The target was a thioredoxin from a Chitinophagaceae bacterium, and the binder was a 121-residue nanobody (VHH).

Target sequence: MRNILSIVLVLFALNATAQADTTSAPYQKFPNNIPLQLLMLDSSTIFTAGSLNEKRPFMVLLFSPECEHCKKATEDIIANIDLFRDIDIIMATPLPFTEMKEFYTHYKLERFRNIIMGRDFRFMLPSYYQVKYLPFHAFYGKKKKLIGVSAQGMTAAQMLAQFHQ

Starting binder sequence: QVQLVETGGGLVQPGGSLRLSCAASGFDFSRNIMGWARQVPGKGLEWVSYIYNPALIYYQDSVKGRFTISRDNAKSTVYLQMNSLKPEDTAVYYCATIILDDDTLDTYTSWGQGTQVTVSS

Structure prediction before any mutation:
């Protein structure tokens, strides 16, 4: 016969603790309100959170075109791109559009329909995520459900591991 | 209320150096982008440099290698070290911050009053 009283006390304590966070970064306070406003490479289309396919998990990758760890992360994604076929990869930078376009062209990213790149022209993402280091990764399940974040360089294997059950 | 106060402008000869400082108050300094823009006579306002942290810095092409932006979060101050100054650098320099509003998740820019930099023989 299971002790139902003990289960109720544990669930109550956990729920109360989870709801009291007032010191967290914006992405922890408002995880469902991802402020994506990305100027796409056509220089006119704006990609937003509404543009995401909610049936697919995705990664937001905040980068700088001149960042060496960002280059390594991009190269590792490309080398393993078939493993990401069911994952959307949202690459964003607040750096100027010309530098972003040169990065996109250099790596020939037009080959990959699951890689979306745009400029964070309103400078929303660094403050939303409280970014300390680049590249910065945020991982989301289907229906934009936050899985976690990482502020350090990751291999493709480490990135893919975030999406495992 | 956001306040940004620039200091360090002045008259300098070509090839000289100046260090601009901007003291900030009225917001959480460490959580927001800081920057320097300039108003060149006869031209519009242009970004010179902005910084979020050491991994996320921008420089306008015309100042790369000559100017260095830095920030001290403990002092709520952003700096612009300007070396190898040219007559073309003559402008009013404005400190700016780009603030994400936690409630609307939208950004806005606040500006200082500006400091004059004049590079002339």
């Amino acid at each position: 016969m299971r002790n139902i009283l003990s289960i109720v006390l544990v669930l109550f304590a956990l729920n109360a603790t989870a709801q009291a966070d007032t010191t967290s970064a914006p992405y922890q306070k408002f995880p469902n309100n991802i402020p994506l406003q990305l100027l796409m490479l056509d220089s006119s289309t704006i990609f937003t959170a509404g543009s995401l396919n909610e049936k697919r998990p995705f990664m937001v990758l905040l980068f700088s075109p001149e960042c060496e760890h960002c280059k390594k992360a991009t190269e590792d994604i490309i080398a393993n791109i078939d493993l990401f076929r069911d994952i959307d990869i949202i690459m964003a930078t607040p750096l100027p559009f010309t530098e972003m376009k040169e990065f996109y062209t250099h790596y020939k990213l037009e080959r990959f329909r699951n890689i979306i790149m745009g400029r964070d022209f309103r400078f929303m993402l660094p403050s939303y995520y409280q970014v300390k280091y680049l590249p910065f990764h945020a991982f989301y399940g289907k229906k934009k459900k936050l899985i976690g974040v990482s502020a350090q360089g990751m291999t493709a294997a480490q990135m893919l591991a975030q999406f495992h059950q | 209320q956001v306040q940004l106060v620039e200091t360090g402008g002045g008259l300098v000869q070509p090839g000289g150096s100046l260090r601009l400082s901007c003291a900030a108050s009225g917001f959480d300094f460490s959580r927001n982008i800081m920057g320097w823009a300039r108003q060149v006579p006869g031209k519009g306002l242009e970004w010179v440099s902005y910084i979020y942290n050491p991994a996320l810095i921008y420089y306008q092409d015309s100042v790369k290698g000559r100017f260095t932006i830095s920030r001290d979060n403990a002092k709520s101050t952003v700096y612009l070290q300007m070396n190898s100054l040219k007559p073309e650098d003559t402008a009013v320099y404005y400190c700016a911050t780009i603030i994400l509003d936690d409630d609307t998740l939208d950004t806005y820019t606040s500006w200082g009053q500006g400091t004059q930099v004049t590079v002339s023989s």

Numbering is sequential along each chain and follows no antibody scheme. The site centered on target residues F121 to L134, a loop and helix region presenting hydrophobic F123, M124, P126 and Y128 alongside charged R122. It also included parts of the target's T23 to P35 stretch and its P94 to P96 loop.

In the starting binder, CDR1 used R31 to reach target S127 and Q130. CDR2 placed Y50, Y52, L56 and Y58 around target P94, P96, F123 and P126. In CDR3, I98 rested on target F123, while L100 and L105 met target Y128.

All structures and binding effects described here came from a prediction model, not from laboratory measurement. Each candidate was made from the running best and compared with it.

## Candidate 1: I98->Y

The I98->Y variant's predicted grip on the target was far looser than before. Binder I98 had packed against target F123, but with tyrosine no reliable pose emerged. The larger ring may not have fitted there. The starting design remained the running best.

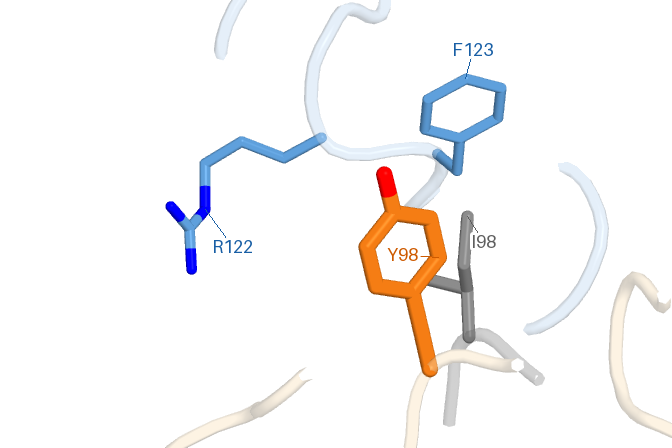
I98->Y, laid onto the earlier design's pose, with the old side chain gray, the new one orange, and target R122 and F123 blue. The close-ups each come from a single predicted structure, whose polar contacts are dashed; a bond that most other predictions lack is treated as absent in the text.

## Candidate 2: I33->V

The computed outcome of I33->V for engagement of the target was an improvement. In CDR1, isoleucine had rested on target F123, whereas the shorter valine only grazed target S127. The backbone of binder R31 gained a hydrogen bond to target Q130, so trimming the side chain may have let the loop settle better. The substitution was carried forward.

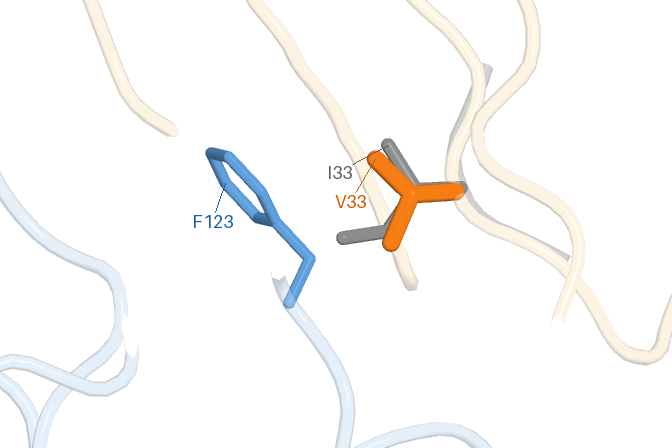
I33->V beside target F123.

## Candidate 3: R31->K + Y52->L + L105->V

With R31->K + Y52->L + L105->V, the binder's modelled hold was much weaker, and the set was dropped. Binder R31 had engaged target S127 and Q130, binder Y52 had covered target P126 and V131, and binder L105 had lain against target F30, N33 and Y128. The variant could not be placed confidently, and with all three CDRs altered, no single cause could be assigned.

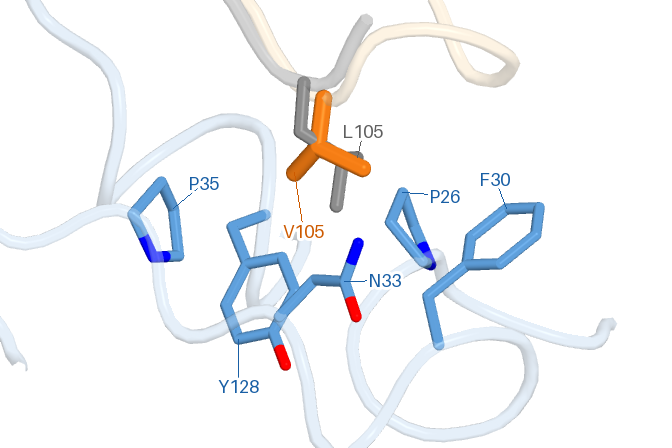
L105->V among target P26, F30, N33, P35 and Y128.

## Candidate 4: Y58->A + I98->R + L105->M

For Y58->A + I98->R + L105->M, the predicted verdict was roughly neutral for binding, and the running best stood. Binder A58 kept target P96 but lost L95. Binder R98 left target F123 for R122 and the F121 backbone. The flexible binder M105 preserved leucine's contacts and added target P26. Gains and losses may have cancelled.

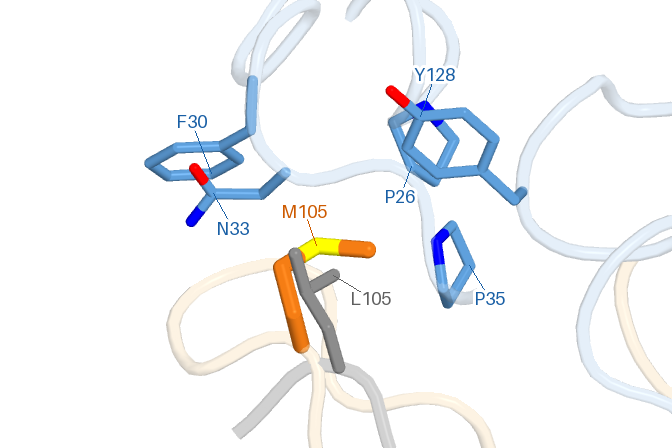
L105->M with target P26, F30, N33, P35 and Y128.

## Candidate 5: L100->Q

L100->Q gave a far worse predicted binder and was not kept. This CDR3 leucine had packed against target P26, S127 and Y128. Glutamine hydrogen-bonded to the target backbone at M124 and Y128 but retained packing only with S127, and two salt bridges elsewhere disappeared. The new polar bonds apparently could not replace hydrophobic contact with the proline and tyrosine rings.

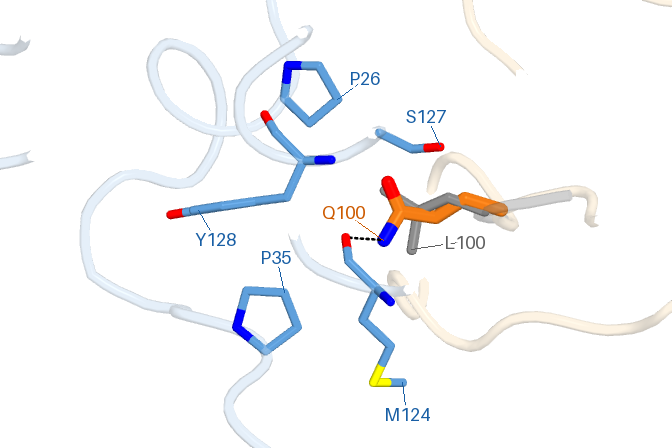
L100->Q with target P26, P35, M124, S127 and Y128.

## Candidate 6: N53->E + L56->F + T107->N

N53->E + L56->F + T107->N greatly worsened computed binding and was discarded. Binder N53 had hydrogen-bonded to the backbone of target V131 and K132, while glutamate, which lacks an amide donor, only brushed V131. Binder F56 added target L62 and L95, and binder N107 engaged target R122 more extensively. Lost backbone bonding or crowding may have outweighed these additions, but the effects were not separated.

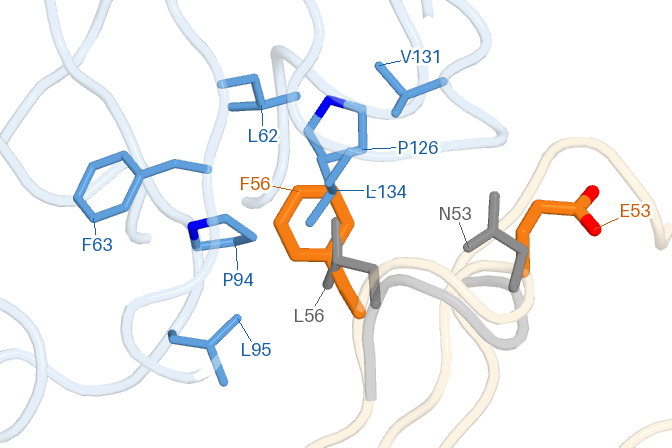
L56->F and N53->E near target L62, P94, L95, P126, V131 and L134.

## Candidate 7: N32->R + I98->L

The N32->R + I98->L variant's expected grip was far looser, leaving the running best in place. Binder N32 had made glancing contact with target S127, and binder I98 had sat on target F123. No dependable pose was obtained, so the contacts could not show whether the bulky cation or the altered branching was responsible.

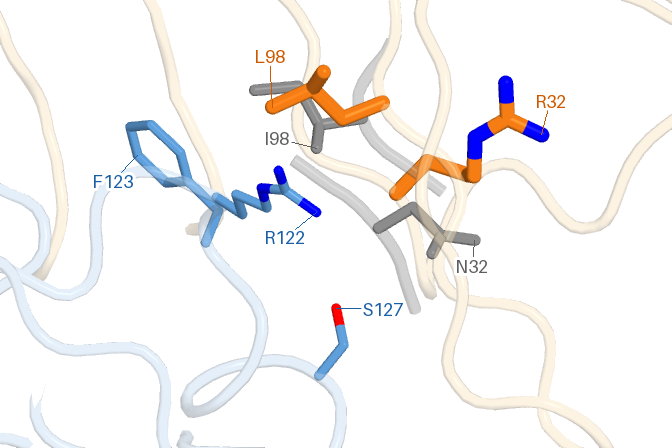
I98->L and N32->R with target R122, F123 and S127.

## Candidate 8: I98->R

The predicted outcome of I98->R alone was a loss of engagement, and it was not adopted. Arginine gave up target F123 and bonded to the backbone of target R122, bringing two positive charges together. Salt bridges from binder D102 and D106 to target K29 and R122, respectively, also vanished. Lost packing and repulsion were plausible causes, and the accompanying substitutions in candidate 4 had apparently offset the cost.

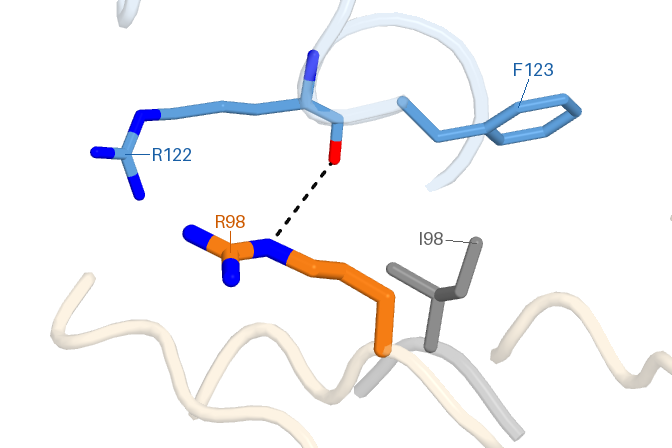
I98->R beside target R122 and F123.

## Candidate 9: R31->T

In the R31->T variant, the modelled hold was much weaker, so arginine stayed. Threonine still touched target Q130, but the position lost its backbone hydrogen bonds to target S127 and Q130. A beta-branched side chain may have altered how the CDR1 backbone lay on the target.

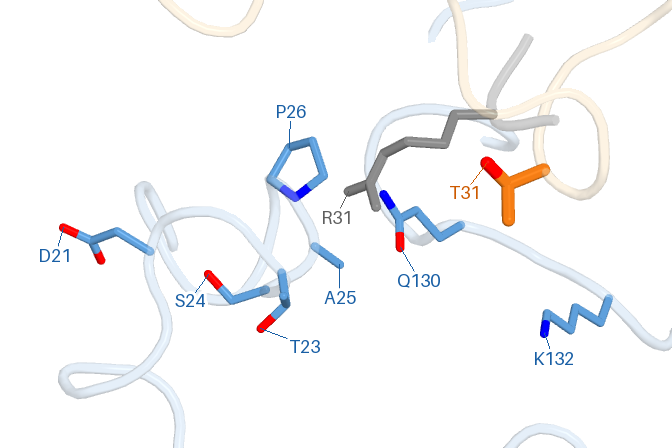
R31->T with target D21, T23 to P26, Q130 and K132.

## Candidate 10: A55->W + L56->F

For A55->W + L56->F, the computed verdict was strongly destabilizing for binding, and neither was kept. Binder A55 had scarcely reached target K132 and L134, whereas tryptophan lay against target Y133 and L134. Binder F56 added target L62 and V131. However, binder N53 lost its bond to target K132, and binder Y58 lost target L95, suggesting that the extra bulk displaced neighboring CDR2 contacts.

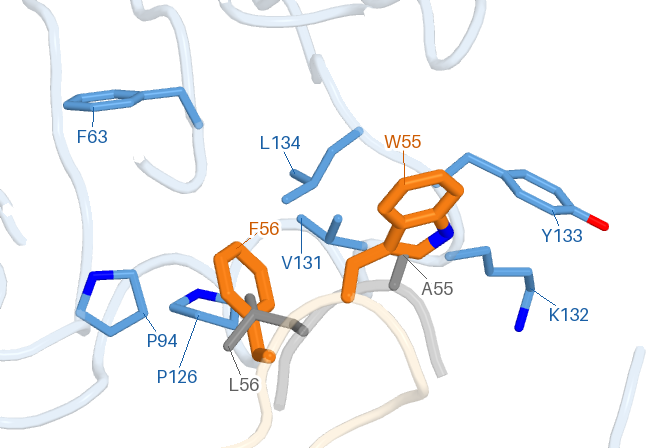
L56->F and A55->W near target P94, P126, V131, K132, Y133 and L134.

## Candidate 11: D28->T + P54->E + D106->Q

D28->T + P54->E + D106->Q gave a better predicted binder, which became the running best. Binder T28 touched target D21, where aspartate had made no stable contact, perhaps because the two acids had repelled each other. Binder position 54 had no consistent partner before or after. Binder position 106 exchanged a salt bridge with target R122 and packing on M124 for a hydrogen bond to target Q37. No substitution could be credited individually.

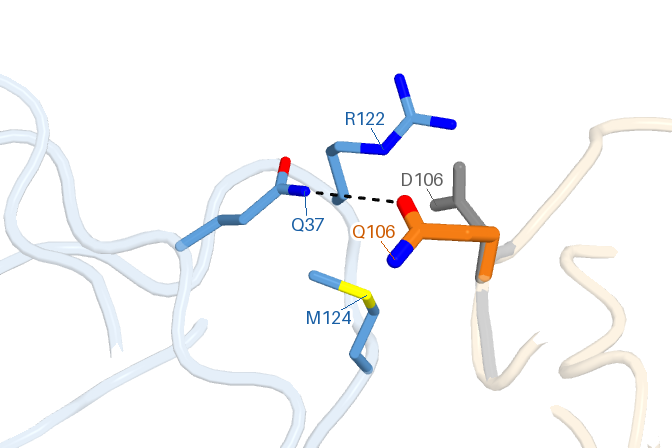
D106->Q with target Q37, R122 and M124, the old binder laid onto the new pose.

## Candidate 12: D102->E

D102->E improved modelled binding and was carried forward. The CDR3 aspartate had formed a salt bridge with target K29, whereas glutamate rested against target P26. Its extra methylene may have supplied reach and packing surface while preserving the negative charge.

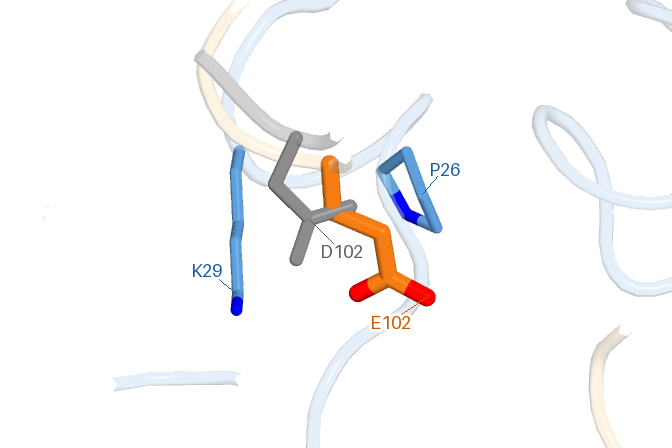
D102->E with target P26 and K29, the old binder laid onto the new pose.

## Candidate 13: L56->Y + I98->V + L105->A

The predicted grip of L56->Y + I98->V + L105->A was far looser, and the set was rejected. Binder L56 had contacted target P94, P126 and L134, binder I98 had met target F123, and binder L105 had covered target F30, N33 and Y128. The variant had no trustworthy pose. Enlarging one hydrophobic contact residue while shortening two others probably spoiled the fit.

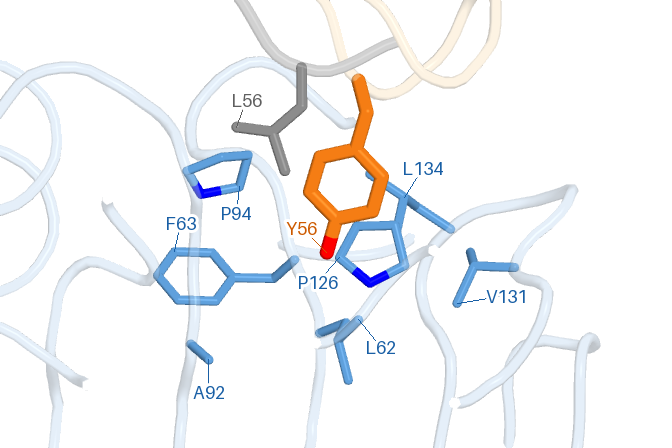
L56->Y among target L62, F63, A92, P94, P126, V131 and L134.

## Candidate 14: Y52->F + Y58->F

The computed outcome of Y52->F + Y58->F was improved engagement, and both were retained. Binder position 52 lost its hydrogen bond to the target P126 backbone and its contact with V131, but kept packing on P126 and S127. Binder F58 covered target L95 and P96 as tyrosine had. The rings therefore seemed to matter more than their hydroxyls on these proline-rich surfaces.

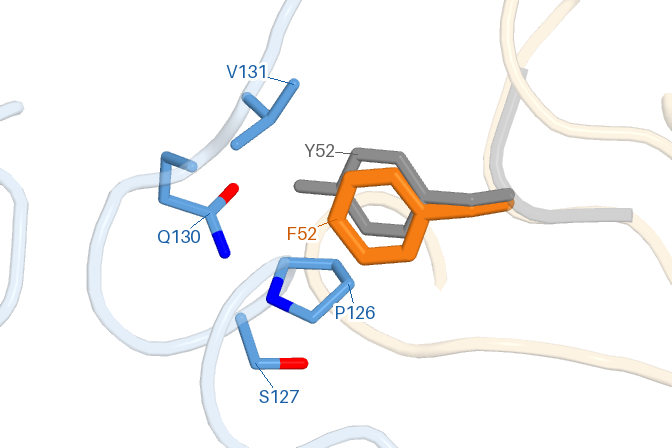
Y52->F with target P126, S127, Q130 and V131.

## Candidate 15: F58->Y + Q106->D

With the reversions F58->Y + Q106->D, the expected hold was essentially unchanged, and the running best stood. Either ring at binder position 58 covered target L95 and P96. Binder Q106 by then had no stable partner, and aspartate restored the salt bridge to target R122. Binder I98 and T107 lost contacts with that same arginine, which may have cancelled the benefit.

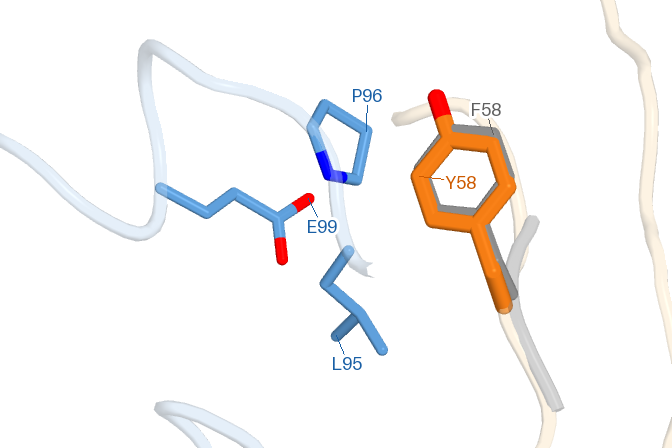
F58->Y with target L95, P96 and E99.

## Candidate 16: Y50->L + F52->L

Y50->L + F52->L gave a far worse predicted binder and was dropped. Binder L50 still touched target F123 but lacked tyrosine's hydrogen bond to the target P94 backbone. Binder L52 kept target P126 but lost S127. The pose shifted, suggesting that one or both aromatic residues had helped position CDR2.

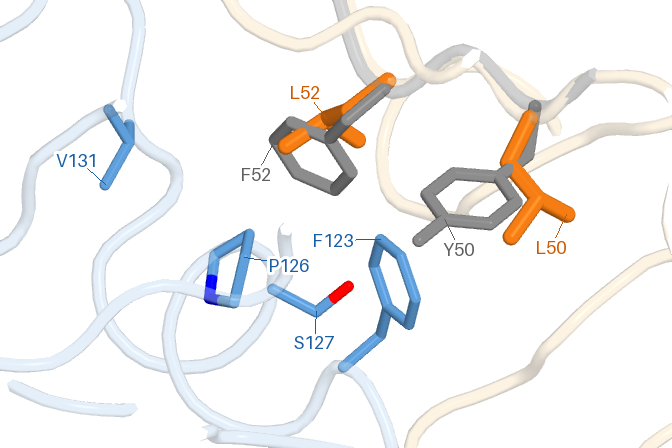
F52->L and Y50->L with target F123, P126, S127 and V131, the old binder laid onto the new pose.

## The final design

Candidate 14 was the overall best, with a confidently modelled interface and far better predicted binding than the start. It carried D28->T + I33->V + Y52->F + P54->E + Y58->F + D102->E + D106->Q.

Final binder sequence: QVQLVETGGGLVQPGGSLRLSCAASGFTFSRNVMGWARQVPGKGLEWVSYIFNEALIFYQDSVKGRFTISRDNAKSTVYLQMNSLKPEDTAVYYCATIILDEDTLQTYTSWGQGTQVTVSS

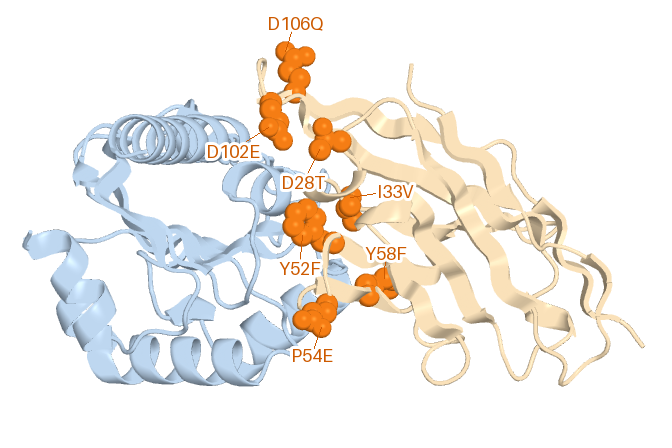
The final complex, with the target pale blue, the binder pale orange, and side chains that differ from the start as orange spheres.

## What the predictions favored

The predictions favored medium-sized aliphatic side chains in CDR3: I98 on target F123, L100 on target S127 and Y128, and L105 on target F30, N33 and Y128. Methionine at binder position 105 was tolerated within one combination. In CDR1, valine was preferred to isoleucine at position 33, and it reached target F123 in the final model. In CDR2, aromatic rings at 52 and 58 suited target P126 and P96 without needing hydroxyls.

Polar contacts surrounded this packing. Binder R31 bonded through its backbone to target S127 and Q130, binder Y50 and N53 bonded to the target backbone at P94 and V131, and binder T107 engaged target R122. Glutamate was favored over aspartate at binder position 102, with binder D103 ultimately pairing with target K29. The salt bridge from binder position 106 appeared dispensable.

The clearest substitutions to avoid, each tested alone, were I98->Y, I98->R, L100->Q and R31->T. Combinations that enlarged binder L56, shortened L105 or placed leucine at 52 were also strongly disfavored, although individual responsibility remained uncertain. Overall, the predictions favored preserving the hydrophobic fit and adjusting it modestly over adding bulk to gain contacts.